# Mutations in an antibody Fv against a putative oxidoreductase

The target was a putative oxidoreductase from Enterobacterales.

Target sequence: MNDKIRVGLIGYGYASKTFHAPLIMGTPGLELAAVSSSDETKVKADWPAVSVVSEPRHLFNDPHIDLTRDPDAQRYPFPAGESRVGSR

Starting Fv, with each chain numbered sequentially: VH: QVQLVESGGGVVRPGRSLRLSCAASGFTFSNYRDNWVRQAPGKGLEWVAYINSLINRIYYRDSVKGRFTISRDDSKNTLYLQMNSLRTEDTAVYYCARRERRTDDETDREIITVVWGLGTTVTVSS VL: DIVMTQSPLSLSVTPGEPASISCRSSQSLLSPYGKNYLDWYLQKPGHSPQLLIYLASDRASGVPDRFSGSGSGTEYTLKISRVEAEDVGVYYCMQDLQFPFTFGQGTKLEIK

The predicted pose of the binder on its target:
């Protein structure tokens, strides 16, 4: 049994596709649980088991997402930066 | 053996403050979700506040936002609920509850455990 | 907010007989992850709550197999195949699909 941190990724552009998503999936103790994107097909093509939501607020308000990562924000959840604390 | 023990309840007048503590022992996981849940006399359960252990992700029920503050002190392994501007409708037994999730690598089945404290009573009356 | 509605609110059962408690949510509890985020709790008289069922149908550790949960979407059921005296208390369903977490009103189970 393992205890993984479930990460929600905001957006699925170049940085998410080429860097953030692979980094999360390749880091022990993390898993990519969900991505917010207007294009579900792009995400599912790379990660069929990952949930896709239409807006970032659905990640922030999801109790089953431990951390959110926004490649365009000043905060990051892991070594590339500090995580953004979910608000509401 | 895992355990949660609340303290800090009491009888106070409206507008006053109390700080509840929830001392945790015996837990080995670092990724958990702590909650305060309350129960008014003769009533059902009502969720109050949540904090994630890793990044202190925090949520409150609307009726306590701005008055209550959930926090943790990792050096003391203790969860807190600071309750300001108390109202008579805040009268309840307050429980802390810790939720842990594990995933079985072979089946992808989630295994959930929830530990509850014994409760501490808060009475707000004129 | 997701409203959780339990029925019945009170239940009187002869020992050894089955019992069934329903819980309805105002919106689907089926997550994007394919899981129904619905718990059942029992609060015995004078005690704090204890988890019985999580993810709609999974029994918590130490819970007897006479307890079973079922349902999906907006409709959930807790069944006790044979009620015992120790099963007395108030049963709550709860959703943790989204904040705020919300409980049903409770169903008080008594022995006839």
């Amino acid at each position: 049994m393992n205890d993984k941190i479930r990460v929600g990724l905001i957006g699925y552009g170049y940085a998410s596709k080429t860097f953030h998503a692979p980094l999360i999936m390749g880091t022990p103790g993390l898993e990519l649980a969900a991505v917010s994107s207007s294009d579900e097909t792009k995400v599912k093509a790379d990660w069929p088991a990952v949930s896709v939501v239409s807006e970032p607020r659905h990640l922030f308000n999801d109790p089953h997402i431990d951390l959110t990562r926004d490649p365009d924000a000043q905060r990051y959840p892991f070594p590339a930066g500090e995580s953004r604390v979910g608000s509401r | 053996q895992v355990q949660l023990v609340e303290s800090g309840g009491g009888v106070v007048r409206p507008g006053r403050s109390l700080r509840l503590s929830c001392a945790a022992s015996g837990f080995t996981f670092s990724n958990y979700r702590d909650n305060w849940v309350r129960q008014a006399p003769g009533k059902g359960l009502e969720w109050v506040a949540y904090i994630n252990s890793l990044i202190n992700r925090i949520y409150y029920r609307d009726s306590v936002k701005g008055r209550f503050t959930i926090s943790r002190d990792d050096s003391k392994n203790t969860l807190y609920l600071q309750m300001n501007s108390l109202r008579t409708e805040d009268t309840a037994v307050y429980y802390c509850a810790r939720r842990e999730r594990r995933t079985d690598d072979e089946t992808d089945r989630e295994i959930i455990t929830v530990v509850w404290g014994l409760g501490t009573t808060v009475t707000v009356s004129s | 907010d997701i409203v959780m509605t339990q029925s019945p609110l009170s239940l009187s059962v002869t020992p050894g007989e089955p019992a069934s408690i329903s819980c309805r949510s105002s919106q689907s509890l089926l997550s994007p992850y394919g899981k129904n985020y619905l718990d059942w709790y029992l609060q015995k008289p004078g005690h704090s709550p204890q988890l019985l069922i999580y993810l709609a149908s999974d029994r918590a550790s130490g819970v007897p197999d006479r307890f079973s949960g079922s349902g999906s979407g907006t409709e959930y059921t807790l069944k006790i195949s044979r009620v015992e005296a120790e099963d007395v208390g108030v049963y709550y369903c709860m959703q943790d699909l989204q904040f705020p977490f919300t409980f049903g009103q409770g169903t008080k189970l008594e022995i006839k």

All structures and effects described here came from computational prediction, and none was measured.

## CDR-H2 and neighbouring loops at the target's 60s segment and N-terminus

Heavy-chain R57H with light-chain F99H ranked lower than the starting design, which remained the incumbent. Arg57 had hydrogen-bonded to the backbone of target Phe60, Asp62 and Ile65, and Phe99 had rested against target Pro63. The variant could not be placed reliably, but histidine may have lacked the reach of arginine.

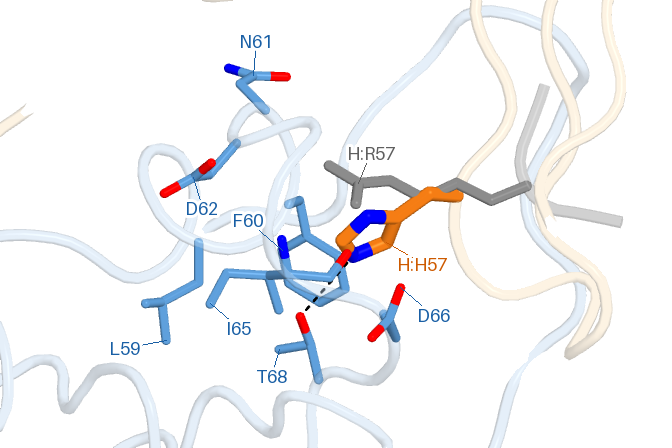
Heavy-chain R57H, with the old side chain in gray, the new one in orange, and target residues including Phe60, Asp62 and Ile65 in blue. Only one of the repeated predictions is pictured each time, with dashes for its possible hydrogen bonds; a bond that most other predictions lack is treated as absent in the text.

Heavy-chain R57N and D105N left computed binding about level and were not retained. They replaced the same arginine and an aspartate hydrogen-bonded to target Asn2. Without a dependable structure, the tolerance of this pair went unexplained.

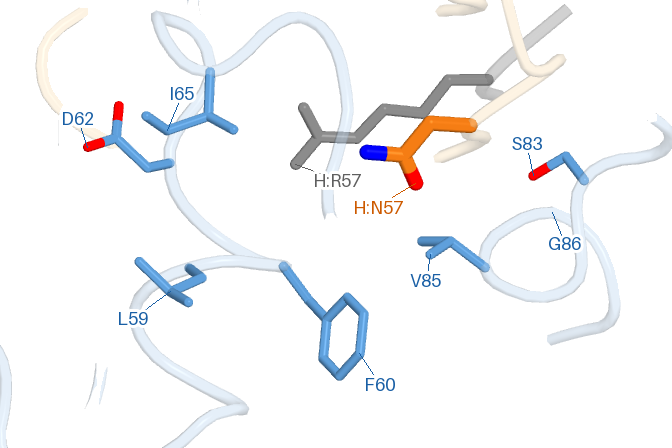
Heavy-chain R57N beside target Phe60, Asp62 and Ile65.

For heavy-chain R101S with light-chain F101Y, the predicted effect was negative. The arginine had formed a salt bridge with target Glu31 and bonded to the Lys4 backbone, despite lying against the like-charged Arg6. The phenylalanine had contacted target Pro63. The new geometry was uncertain, although serine could not have supplied the salt bridge.

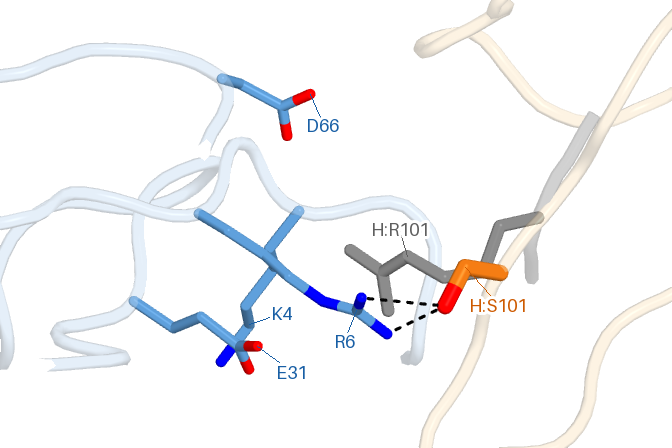
Heavy-chain R101S with target Lys4, Arg6 and Glu31.

Light-chain Y37T alone was predicted to diminish binding. Tyr37 had leaned on target His64. No trustworthy model emerged, but threonine was probably too short to replace the ring.

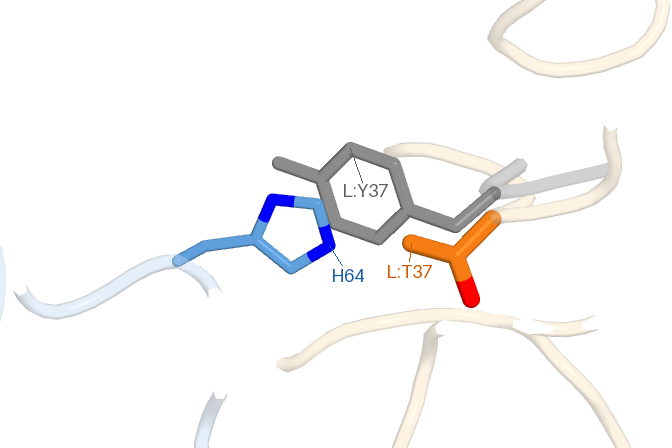
Light-chain Y37T next to target His64.

With heavy-chain R33G and T103I, computed binding went down. Arg33 had paired with the charge of target Asp66, and Thr103 had bonded backbone to backbone with target Asn2. The new contacts were unresolved. Loss of the salt bridge was a plausible cause, since isoleucine can still form a backbone bond.

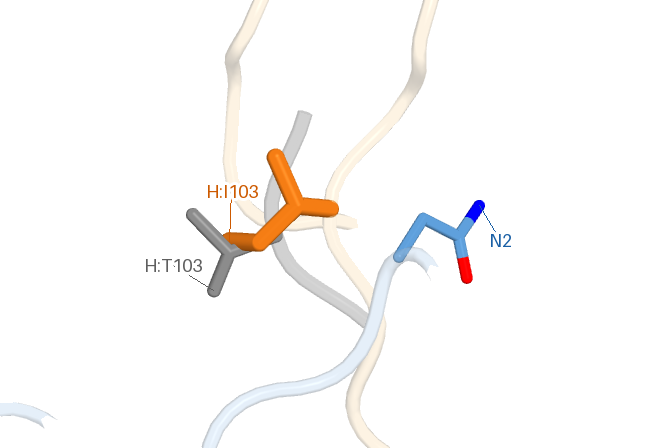
Heavy-chain T103I next to target Asn2.

Heavy-chain F29S and I55V were predicted to boost binding, and the variant became the incumbent. Ser29 hydrogen-bonded to target Asp3, where phenylalanine had only packed, arguably a better match for a carboxylate. Val55 gave up isoleucine's contacts with target Leu67 and Val85 and merely grazed Ala80. Heavy-chain Asn52 and Asn56 gained bonds to the target Asp66 backbone, while heavy-chain Arg101 lost its bond to target Lys4. The smaller valine may have let CDR-H2 settle differently, but neither mutation was tested alone.

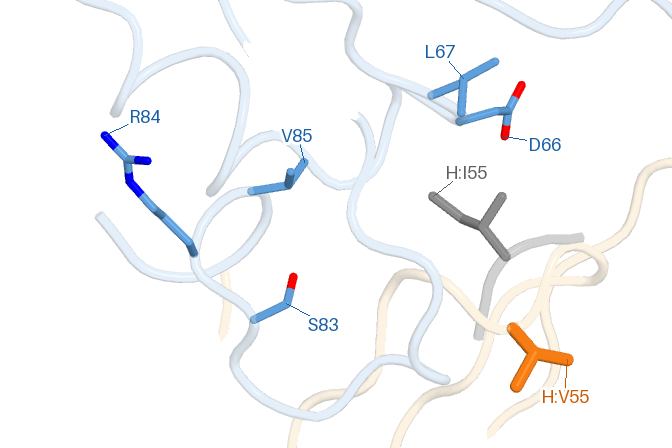
Heavy-chain I55V with target Asp66, Leu67 and Val85.

## Heavy-chain loops around target Met1, Glu31 and Asp66

Heavy-chain L54I with R101H ranked far lower than the new incumbent. Leu54 had made a hydrophobic contact with target Ile5, and Arg101 had paired with target Glu31. No reliable structure was obtained. A shorter, mostly neutral histidine would probably forfeit that pairing, though the isoleucine may also have contributed.

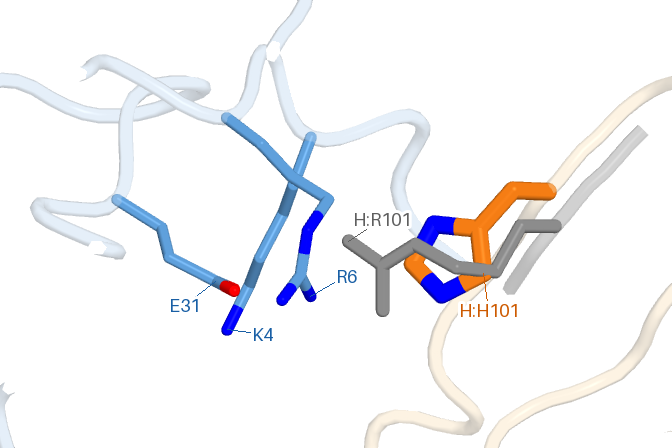
Heavy-chain R101H with target Lys4, Arg6 and Glu31.

Heavy-chain R33N and I111Y were predicted to destabilize the complex. They removed the charge facing target Asp66 and enlarged a side chain lying against target Met1. The variant's placement was uncertain, but the result again fitted a role for the Arg33 salt bridge.

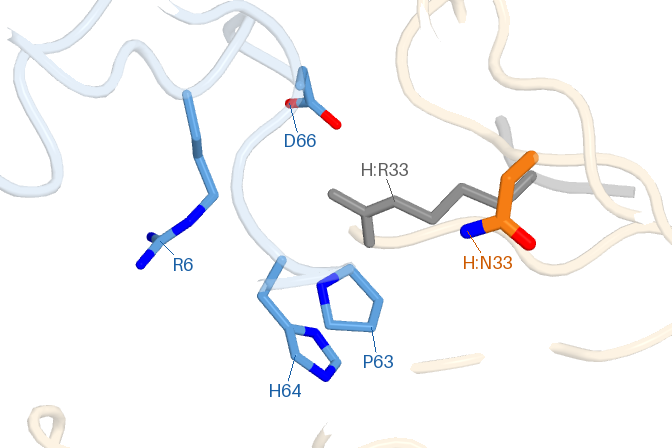
Heavy-chain R33N near target Arg6, His64 and Asp66.

Computed binding went up with heavy-chain R57K and D104W, and both were carried forward. Lys57 kept the bonds to the backbone of target Phe60, Asp62 and Ile65, though not arginine's packing against Phe60 and Asp66. Trp104 contacted target Met1, as the aspartate had. An indole plausibly suited the nonpolar methionine better, but the individual contributions were not separated.

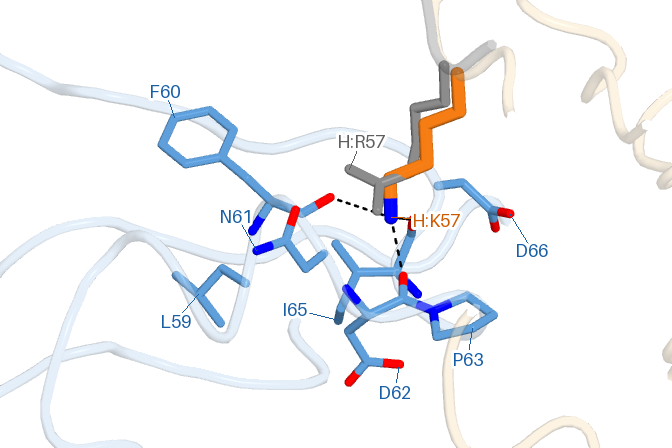
Heavy-chain R57K with target Phe60, Asp62, Ile65 and Asp66.

The predicted effect of heavy-chain N56Y and R101K was negative. Tyr56 exchanged the bond to the target Asp66 backbone for one to the Thr68 backbone, and lay against Leu67 and Thr68. Lys101 lost the salt bridge to target Glu31 and the packing against Arg6, yet stayed near that residue's positive charge. Charge alone therefore seemed insufficient to reproduce arginine's contacts.

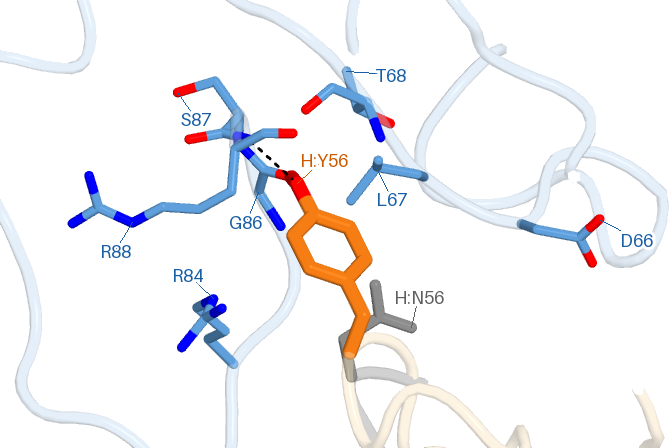
Heavy-chain N56Y beside target Asp66, Leu67 and Thr68.

Heavy-chain R101D with light-chain L97V was predicted to diminish binding sharply. Leu97 had only brushed target Pro63 and His64, whereas Arg101 had been paired with target Glu31. The variant gave no dependable model, so repulsion between Asp101 and that glutamate remained an inference.

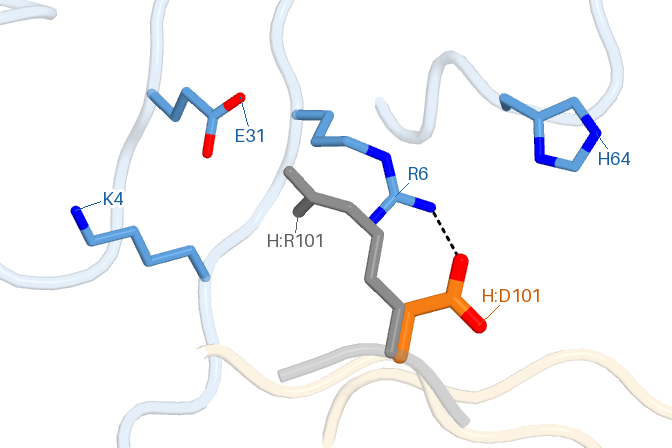
Heavy-chain R101D with target Lys4, Arg6 and Glu31.

## CDR-L1 at target Ser51 and CDR-H2 at target Ile5

Light-chain Y33S and Y37K ranked far lower. Tyr33 had covered target Ala33, Ser51 and Asp62 and hydrogen-bonded to Asp62, but serine scarcely reached Ser51. Light-chain Pro32 also lost its backbone bond to target Ser51. Lys37 still contacted target His64, to which light-chain Asp96 gained a bond, so the missing ring at light-chain position 33 seemed the likelier cause.

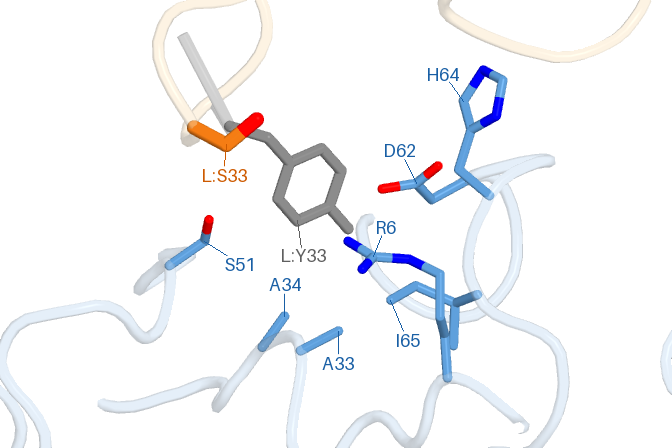
Light-chain Y33S with target Ala33, Ser51 and Asp62.

Heavy-chain L54R and the reversion W104D were predicted to destabilize the complex. Arg54 kept leucine's contact with target Ile5 but not with Asp66, and Asp104 made no lasting contact where tryptophan had met target Met1. Light-chain Pro32 again lost its bond to target Ser51. The result was consistent with a preference for nonpolar side chains at one or both mutated sites.

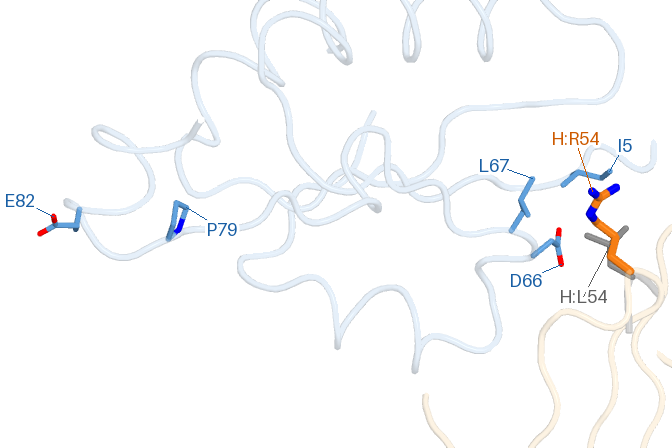
Heavy-chain L54R near target Ile5, Asp66 and Leu67.

Light-chain P32I alone was predicted to stabilize the complex and joined the incumbent. Ile32 preserved the backbone hydrogen bond to target Ser51 and added packing against the same residue. Its branched side chain apparently reached a surface that the compact proline ring had not.

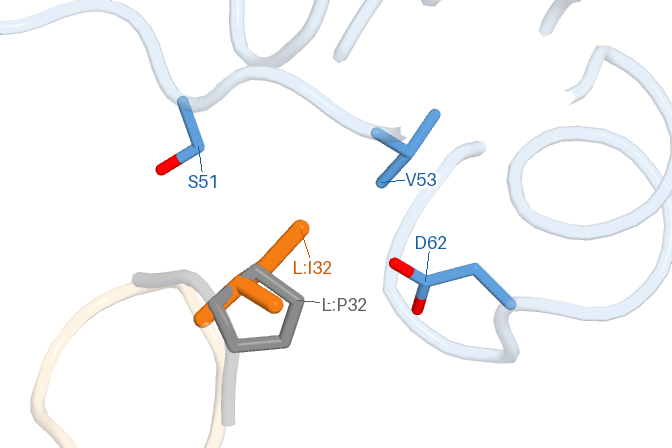
Light-chain P32I with target Ser51, Val53 and Asp62.

## CDR-H1 and CDR-H3 along the target's N-terminus

Computed binding went down with heavy-chain N31G and I58A. Asn31 had lain against target Asp3 and bonded to the backbone of Asp3 and Lys4, whereas glycine hardly touched Asp3. Ala58 lost a marginal contact with target Val85. Heavy-chain Asn56 and Lys57 also lost bonds to target Asp66 and Asp62, respectively. A restored bond from heavy-chain Arg101 to target Lys4 apparently did not compensate.

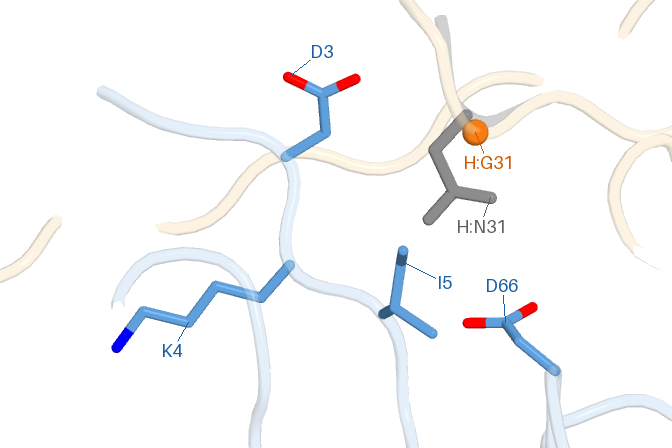
Heavy-chain N31G beside target Asp3, Lys4 and Ile5.

Heavy-chain N31Y with Y50W ranked lower. Tyr31 packed against target Asp3 and Ile5 without asparagine's hydrogen bonds, and Trp50, like the tyrosine before it, only skimmed target Pro63. Bonds from heavy-chain Asn56 to target Asp66 and from heavy-chain Asp105 to target Asn2 disappeared. Bulk seemed a poor substitute for these polar contacts.

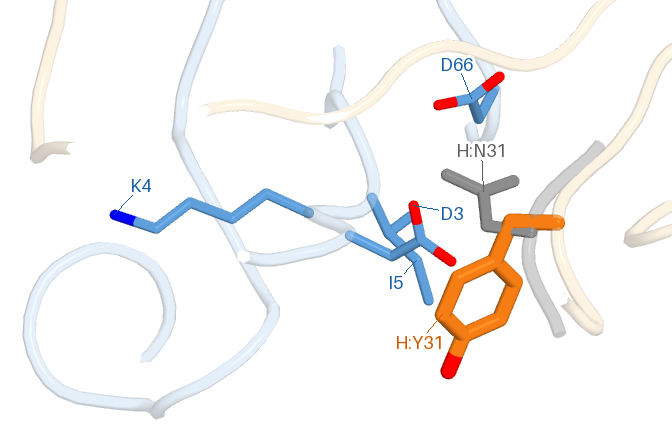
Heavy-chain N31Y beside target Asp3, Lys4 and Ile5.

For heavy-chain N52P and T103W, the predicted effect was strongly negative. Pro52 lost the bond to the target Asp66 backbone, having no donor to offer. Trp103 kept the backbone pairing with target Asn2 and added packing against Asn2 and Lys4. Heavy-chain Arg101 and Arg102 gained salt bridges to target Asp66 and Asp3, respectively, while heavy-chain Asn31 lost its hold on Asp3. These mixed changes did not readily explain the size of the drop, although proline may have distorted CDR-H2.

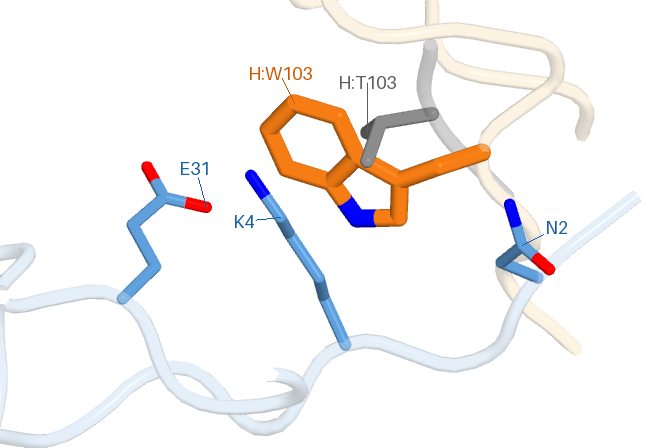
Heavy-chain T103W with target Asn2, Lys4 and Glu31.

Heavy-chain R102I with light-chain F99M was predicted to diminish binding greatly. Ile102 retained arginine's contact with target Met1 but not with Asn2, and Met99 barely reached target Pro63, where phenylalanine had packed. Heavy-chain Asn31 and Tyr59 lost bonds to target Asp3 and Asn61, respectively. Loosening both regions at once may have accounted for the result.

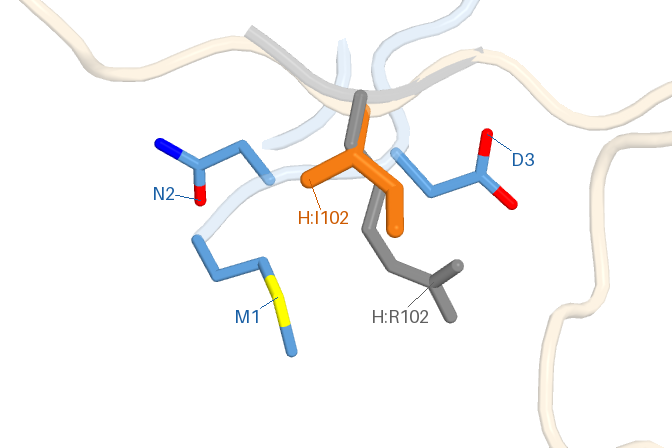
Heavy-chain R102I with target Met1, Asn2 and Asp3.

## The whole interface

The best design carried heavy-chain F29S, I55V, R57K and D104W and light-chain P32I. It ranked far higher than the starting Fv, and its interface was predicted with confidence.

Final sequence: VH: QVQLVESGGGVVRPGRSLRLSCAASGFTSSNYRDNWVRQAPGKGLEWVAYINSLVNKIYYRDSVKGRFTISRDDSKNTLYLQMNSLRTEDTAVYYCARRERRTWDETDREIITVVWGLGTTVTVSS VL: DIVMTQSPLSLSVTPGEPASISCRSSQSLLSIYGKNYLDWYLQKPGHSPQLLIYLASDRASGVPDRFSGSGSGTEYTLKISRVEAEDVGVYYCMQDLQFPFTFGQGTKLEIK

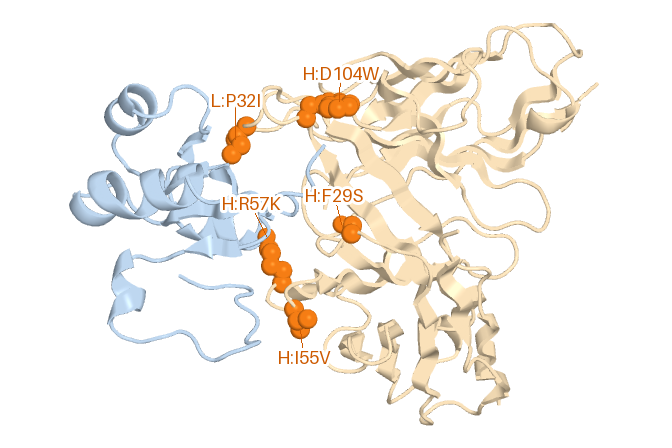
The final complex, with the target in pale blue, the binder in pale orange, and side chains that differ from the start as orange spheres.

The predictions favored hydrogen-bond donors facing the target's backbone: heavy-chain Asn31 at target Asp3 and Lys4, heavy-chain Asn52 and Asn56 at target Asp66, and heavy-chain Lys57 at target Phe60, Asp62 and Ile65. They also favored heavy-chain Arg33 and Arg101 opposite target Asp66 and Glu31, and the smaller heavy-chain pair Ser29 and Val55.

For packing, the preferred side chains were aromatic or aliphatic. Heavy-chain Trp104 and Ile111 met target Met1, and heavy-chain Leu54 met target Ile5. Light-chain Ile32 and Tyr33 covered target Ser51, light-chain Tyr37 met target His64, and light-chain Phe99 and Phe101 met target Pro63.

The predictions disfavored variants that replaced heavy-chain Arg33, Arg101 or Arg102, removed the backbone-binding asparagines, or substituted the light-chain aromatic residues. Only light-chain Y37T and P32I were tested singly, so the other preferences rested on paired mutations and modelled contacts.